# Fitting a minibinder to an NfeD-like domain

The surface covered by this binder was a patch of β-strands and connecting loops, with a mix of charged, polar and nonpolar side chains. It belonged to the target, an NfeD-like C-terminal domain-containing protein from Cyanophyceae. The binder, a helical protein of 91 residues, met it with its third and fourth helices and the loop between them.

Target sequence: MLFFSDEWDREAIVDEEIPPRRPGRAQFRGSYWMARCQQPILLKPGTLVRVIEIRNTTLIVEPVPNYDSQ

Starting binder sequence: MSLIEQLEIVIRVLNELIRNVEGLTREDIIRAFRELLRERPDFSEFVREVIEDWIENLEEMKKSTVEILRDDLRRARMHVRQVLAREKARQ

The predicted pose of the binder on its target:
């Protein structure tokens, strides 16, 4: 059985910063994962991110949008 | 060499690394993966790229406790097992 839970299972917290072209680390589902962001941005520790894909052993993440949109 | 045979070789290497992880450094594991790639130039681009991604992650890793290394190796093995199962089901 595939385990899916779209919103609750996709959130992660950056543990070691994720530079624009290099992996960092995020806490996801109770353990630490190497993580990369496809956007050319730096994600600081503590940032809430969303896992869009698990590629090999790496999380591909994006920042959670601020709905203020300003 | 078929993709199934390649993945089975990789799993055997991962099993050995996991079994011995308490006596290995991150650099030992990187060396083992690089040696595997050197000894198997006939691995497909897919398998080669999977292993190269593991090497890159290990090179960028800032903390490499035994527990972190063990979890990373087990995660790699799970990924390869999943690919292997999908490939066998394609038959």
């Amino acid at each position: 059985m595939l385990f899916f839970s779209d919103e609750w299972d996709r959130e992660a917290i950056v543990d070691e910063e994720i530079p624009p072209r290099r992996p960092g680390r995020a806490q996801f589902r109770g353990s630490y994962w190497m993580a990369r962001c496809q956007q050319p941005i730096l994600l600081k520790p503590g940032t809430l991110v969303r896992v869009i894909e698990i590629r090999n052993t790496t999380l591909i993440v994006e920042p959670v949008p601020n709905y203020d949109s300003q | 060499m078929s993709l199934i045979e390649q993945l089975e070789i990789v799993i055997r290497v991962l099993n050995e690394l996991i079994r011995n992880v308490e006596g290995l450094t991150r650099e030992d594991i990187i060396r083992a993966f690089r040696e595997l790639l050197r000894e198997r130039p006939d691995f497909s681009e897919f398998v080669r790229e999977v292993i190269e991604d593991w090497i890159e992650n290990l090179e960028e890793m800032k903390k490499s406790t035994v527990e972190i290394l063990r979890d990373d190796l087990r995660r790699a093995r799970m990924h390869v097992r999943q690919v292997l199962a999908r490939e066998k089901a394609r038959q």

Every structure and outcome here came from computation rather than experiment. Each step applied one or two swaps to the running best, initially the starting binder, and was judged against it.

## Step 1. Asp53Asn + Glu60Asn

Asp53Asn + Glu60Asn, both in helix 3, was predicted to destabilize the complex. Binder Asp53 had only grazed target Asn56, while Glu60 had formed a salt bridge with target Arg22 and rested against Pro23. With both charges removed, the binder could not be placed reliably. Neither swap could be blamed individually, and the pair was discarded.

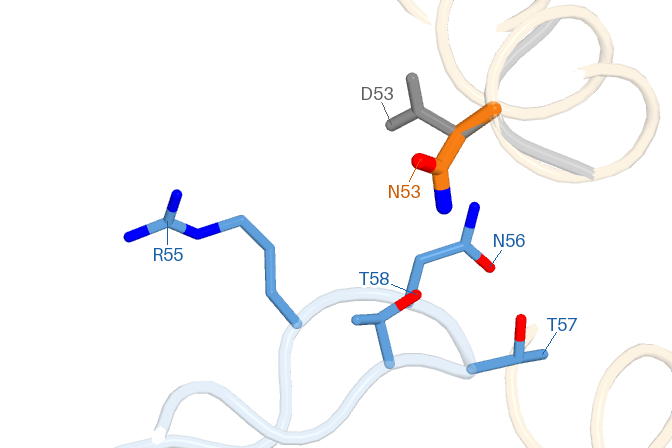
Asp53Asn near target Arg55, Asn56, Thr57 and Thr58, with the old side chain gray, the new one orange and target residues blue. Only one of the repeated predictions is pictured each time, with dashes for its possible hydrogen bonds; a bond that most other predictions lack is treated as absent in the text.

## Step 2. Glu60Tyr + Arg75Trp

With Glu60Tyr + Arg75Trp, the prediction was a less stable complex. Arg75, in binder helix 4, had hydrogen-bonded to target Ser31 and the backbone of Tyr32 while lying against Trp33 and Thr57. Tryptophan probably could not reproduce those bonds, and tyrosine gave up the salt bridge to target Arg22. No dependable pose emerged, and both swaps were dropped.

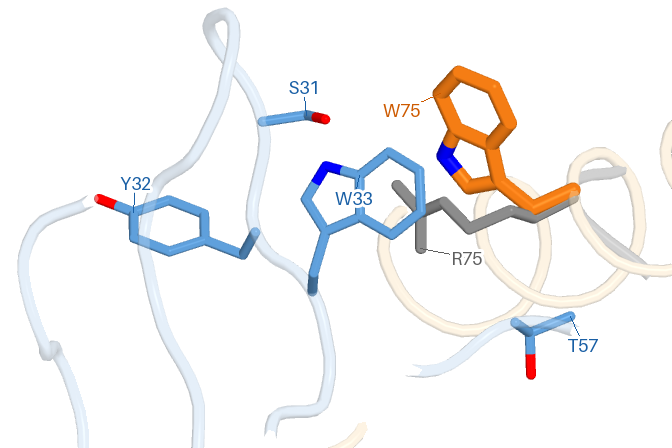
Arg75Trp beside target Ser31, Tyr32, Trp33 and Thr57.

## Step 3. His79Phe

His79Phe alone was predicted to destabilize the complex. The histidine, in binder helix 4, had leaned on target Asn56, and its replacement left the binding mode uncertain. Phenylalanine is slightly larger and has no ring nitrogens, so it may have been a poorer neighbor for a polar amide. Histidine stayed.

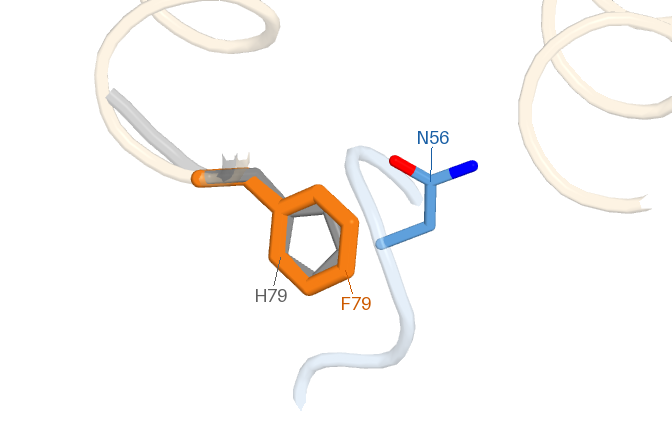
His79Phe next to target Asn56.

## Step 4. Val50Asn

Destabilization was predicted for Val50Asn in helix 3. Binder Val50 had hydrogen-bonded to target Asn56 through its backbone, which asparagine could in principle also do. The contacts therefore did not explain why the variant lacked a credible pose. Valine was retained.

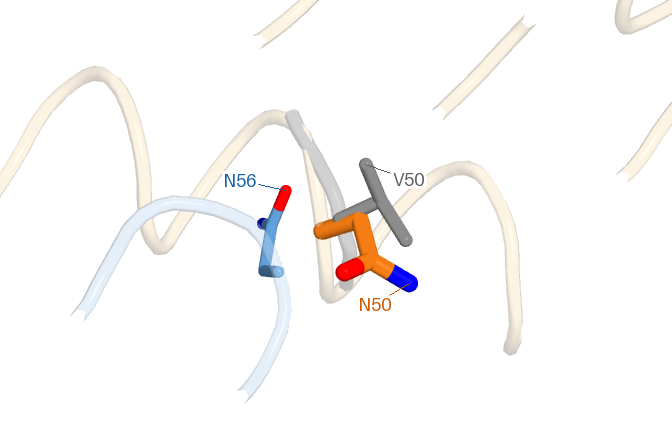
Val50Asn next to target Asn56.

## Step 5. Lys62His + Arg75Met

The pair Lys62His + Arg75Met was predicted to weaken the complex. Lys62, in the binder's loop, had made only marginal contact with target Glu16. Methionine kept a long side chain at position 75 but lacked arginine's hydrogen-bond donors for target Ser31 and Tyr32. That loss was a plausible, though untested, cause of the unresolved pose. Neither swap was kept.

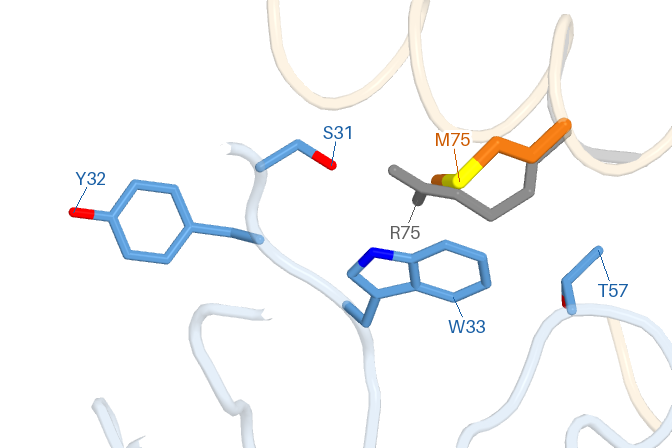
Arg75Met among target Ser31, Tyr32, Trp33 and Thr57.

## Step 6. Asn57Phe + Arg75Ala

Asn57Phe + Arg75Ala lowered the predicted stability of the complex. Binder Asn57, in helix 3, had touched target Met34 and hydrogen-bonded to Thr58. Phenylalanine could not supply that bond, and alanine removed nearly all of the side chain at position 75. Either change might have accounted for the failure to dock convincingly, and both were set aside.

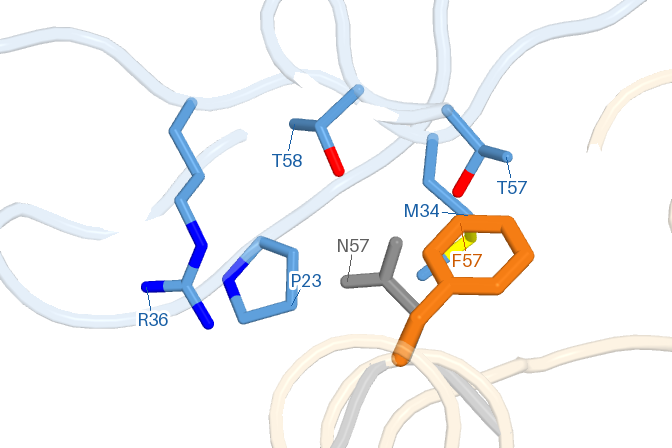
Asn57Phe with target Pro23, Met34, Arg36, Thr57 and Thr58.

## Step 7. Ala76Phe

Ala76Phe, in helix 4, was predicted to destabilize the complex. The binder's alanine had just brushed target Thr57, and the phenylalanine variant had no trustworthy placement. A light contact need not mean spare room, and the ring may have crowded the target loop. Alanine remained.

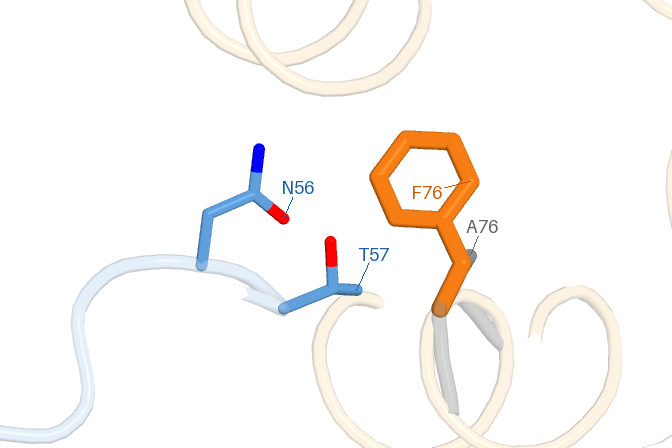
Ala76Phe facing target Asn56 and Thr57.

## Step 8. Asp72Tyr + His79Phe

A less stable complex was predicted for Asp72Tyr + His79Phe, both in helix 4. Binder Asp72 had lain at the fringe of target Thr57, and His79 against Asn56. The pose became uncertain, as it had with His79Phe alone, so little could be learned about the tyrosine. The starting binder was still the running best.

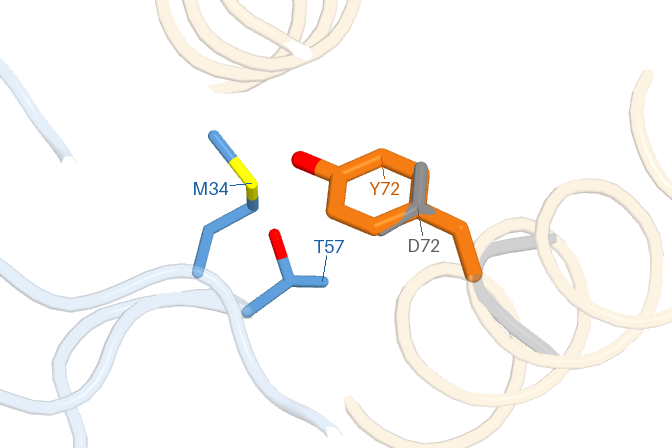
Asp72Tyr near target Met34 and Thr57.

## Step 9. Lys62Arg + Ile68Leu

Lys62Arg + Ile68Leu was predicted to stabilize the complex. Where the binder's loop lysine had hardly reached target Glu16, arginine lay against it, formed a salt bridge with it and hydrogen-bonded to the backbones of Glu17 and Pro23. Its broad guanidinium group can serve several acceptors at once, which perhaps offset the nearby positive charge of target Arg22.

In helix 4, Leu68 settled against target Arg25, which isoleucine had only skimmed. Binder Asp72 gained a salt bridge to that arginine, while binder Lys63 lost its close, like-charged contact with it. The swaps shared the credit, and the variant became the running best.

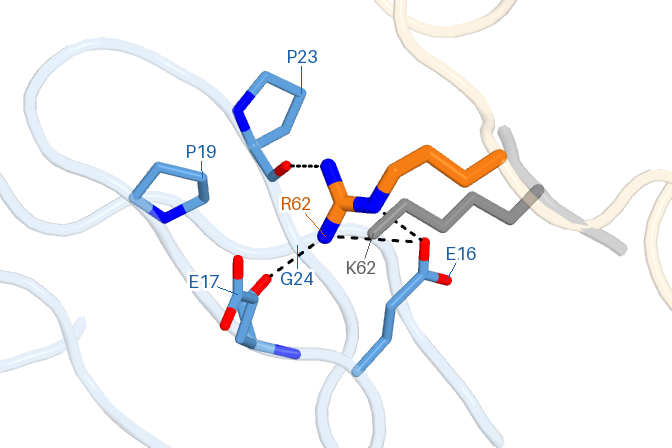
Lys62Arg with target Glu16, Glu17, Pro19, Pro23 and Gly24.

## Step 10. Arg62Lys + His79Phe

Arg62Lys + His79Phe was predicted to destabilize the complex severely, and no reliable pose was found. The reversion removed the binder arginine that had engaged target Glu16, Glu17 and Pro23. However, lysine had been compatible with docking in the starting binder, and His79Phe had already upset the fit near target Asn56 on its own. The loss could not be apportioned, and both swaps were rejected.

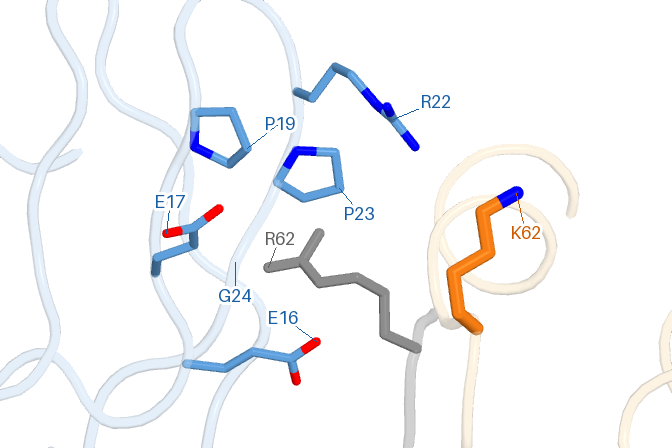
Arg62Lys with target Glu16, Glu17, Pro19, Arg22, Pro23 and Gly24.

## Step 11. Lys63Glu

For Lys63Glu, the predicted destabilization was large. This binder loop lysine had sat in loose contact with target Asp15, Glu16 and Arg25. Reversing its charge would put a carboxylate beside two others, so repulsion was a likely reason that the binder no longer docked clearly. Lysine was kept.

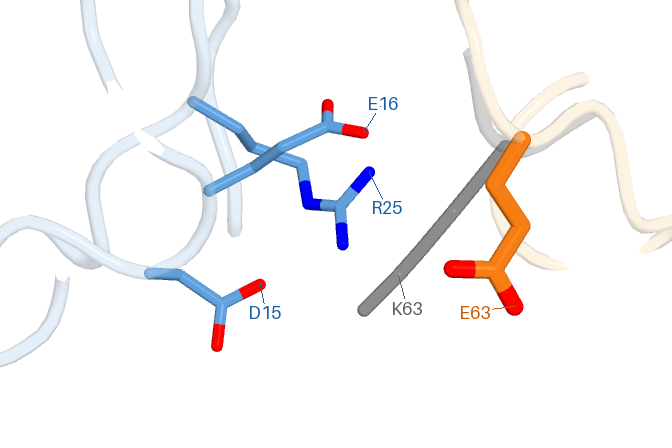
Lys63Glu near target Asp15, Glu16 and Arg25.

## Step 12. Trp54Phe

Trp54Phe, in helix 3, was predicted to destabilize the complex greatly. Binder Trp54 had both rested on target Asn56 and hydrogen-bonded to it. Phenylalanine is still aromatic but is smaller and lacks the indole NH, so the loss of a defined pose suggested that a ring alone was insufficient. Tryptophan stayed.

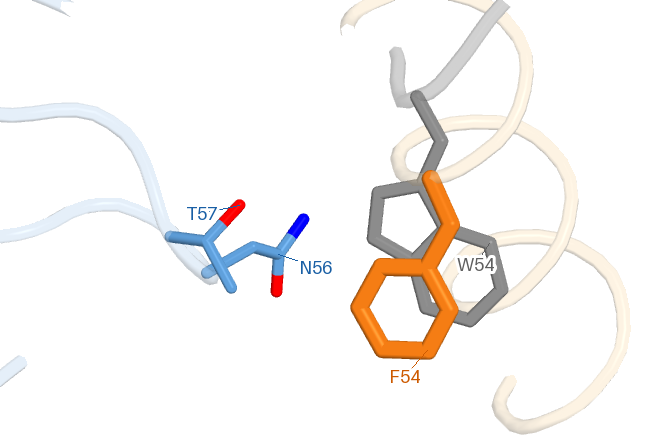
Trp54Phe beside target Asn56 and Thr57.

## Step 13. His79Ala

A steep fall in predicted stability followed His79Ala. The swap removed the binder ring that had covered target Asn56, and the binding mode became indeterminate. Since phenylalanine had also fared poorly, the site seemed to need histidine's particular combination of size and polarity. The running best was unchanged.

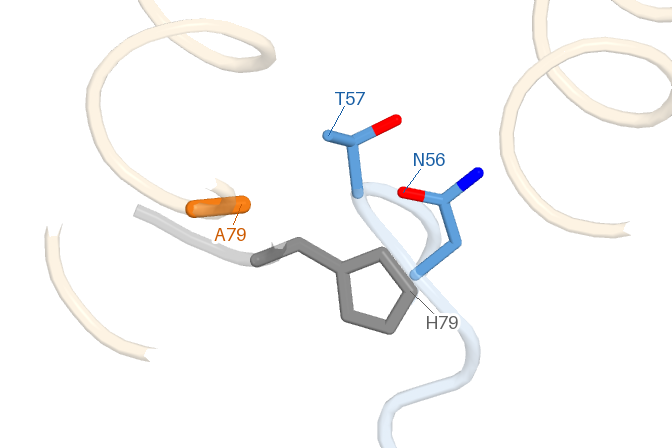
His79Ala beside target Asn56 and Thr57.

## Step 14. Lys63Phe + His79Phe

Together, Lys63Phe + His79Phe were predicted to destabilize the complex substantially. The binder lost a lysine bordering target Asp15, Glu16 and Arg25, as well as the histidine against Asn56, and could not be positioned with confidence. His79Phe could have sufficed for this, leaving the effect of Phe63 unknown. The pair was dropped.

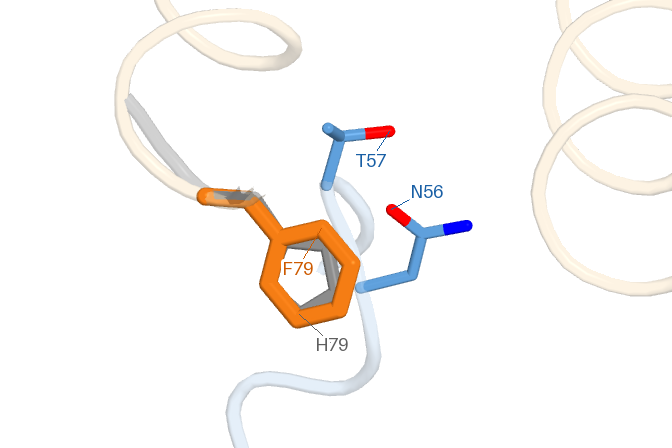
His79Phe alongside target Asn56 and Thr57.

## Step 15. Glu60Leu

Glu60Leu, in helix 3, was predicted to stabilize the complex. The binder gave up its salt bridge to target Arg22 but kept contact with Pro23. A proline ring offers a nonpolar face, which leucine probably suited better, and exposed salt bridges often contribute little because water competes for both charges. Elsewhere, binder Arg75 came near the like charge of target Arg25, and Trp54 lost its packing against Asn56. The variant became the running best.

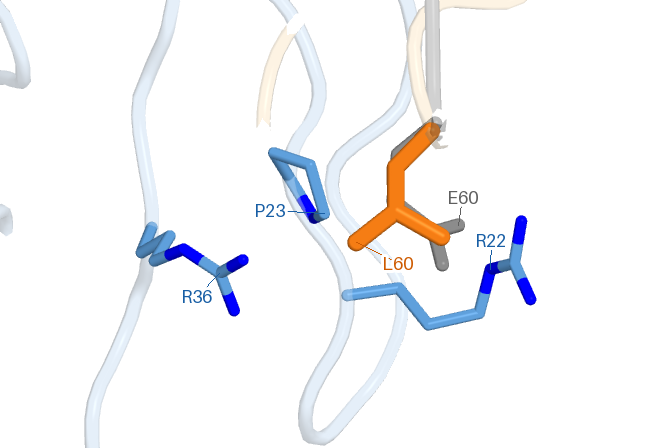
Glu60Leu with target Arg22, Pro23 and Arg36.

## Step 16. Lys63Gln

Lys63Gln left the predicted stability essentially unchanged. In the running best, binder Lys63 now formed a salt bridge with target Asp15, whereas glutamine made only glancing contact with Glu16 and Arg25. The bridge thus appeared dispensable, which supported repulsion as the explanation for step 11. With no gain, lysine was retained.

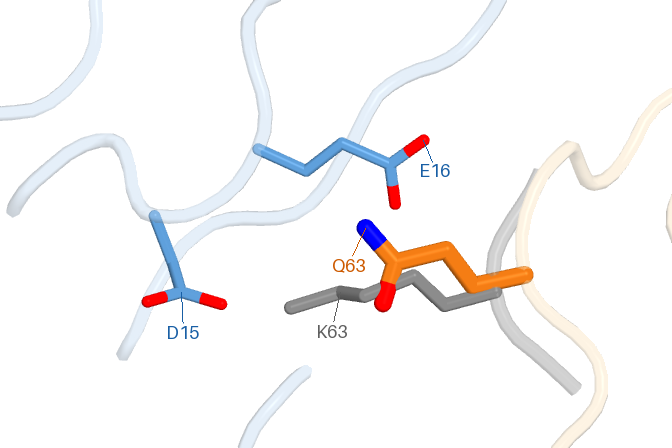
Lys63Gln near target Asp15 and Glu16.

## Step 17. Leu60Trp

Leu60Trp was predicted to stabilize the complex further. Binder Leu60 had touched target Pro23, and tryptophan extended across both Pro23 and Arg22. A broad indole can cover a proline ring and an arginine side chain together, which probably outweighed the lost contact between binder Met61 and target Met34. The swap was kept. Tyrosine had been tried here only alongside Arg75Trp, so step 2 was no clear evidence against an aromatic ring.

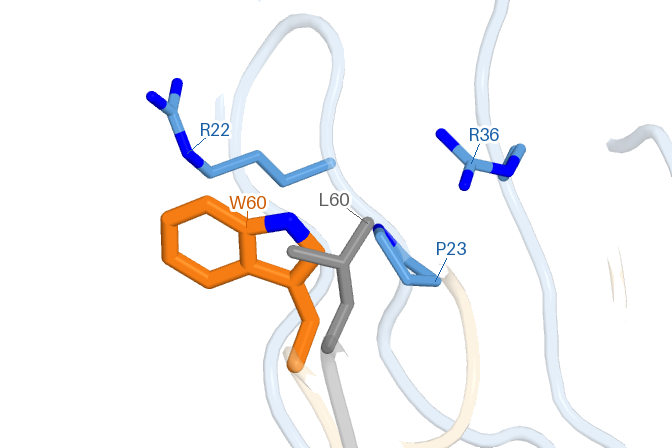
Leu60Trp with target Arg22, Pro23 and Arg36.

## What this target wants from a binder

The best design overall came from step 17 and carried Glu60Trp + Lys62Arg + Ile68Leu. It had a confidently modelled interface and was predicted to form a far more stable complex than the starting binder.

Final binder sequence: MSLIEQLEIVIRVLNELIRNVEGLTREDIIRAFRELLRERPDFSEFVREVIEDWIENLEWMRKSTVELLRDDLRRARMHVRQVLAREKARQ

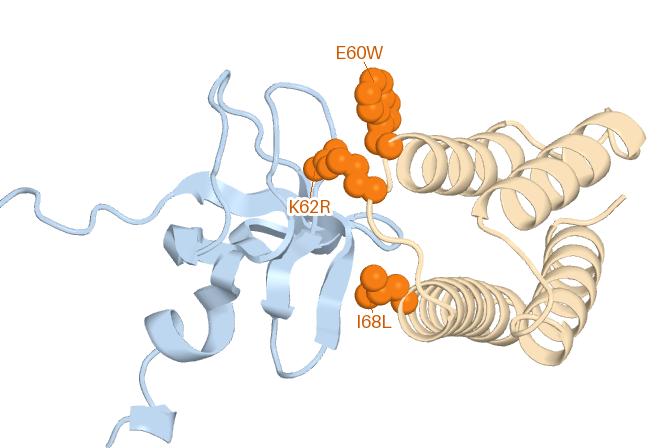
The final complex, with the target pale blue, the binder pale orange and the side chains that differ from the start as orange spheres.

The predictions favored a large hydrophobic side chain at binder position 60, with tryptophan the best of those tried, over target Arg22 and Pro23. They also favored, as a pair, Arg62 reaching target Glu16 and the Glu17 backbone and Leu68 against target Arg25, where binder Asp72 added a salt bridge.

Around target Asn56 and Thr57, they favored the original binder residues: Val50 with its backbone hydrogen bond, Trp54 as a hydrogen-bond donor, a small Ala76 and the polar ring of His79. Binder Arg75 against target Tyr32 and Trp33, and binder Asn57 bonded to target Thr58, also seemed worth preserving, though they were changed only in pairs. The salt bridge from binder Glu56 to target Arg36 persisted but was never tested.

Binder position 63 accepted lysine or neutral glutamine. The predictions argued against a negative charge there, beside target Asp15 and Glu16, and against phenylalanine at binder positions 54, 76 and 79, around the target's polar Asn56 loop.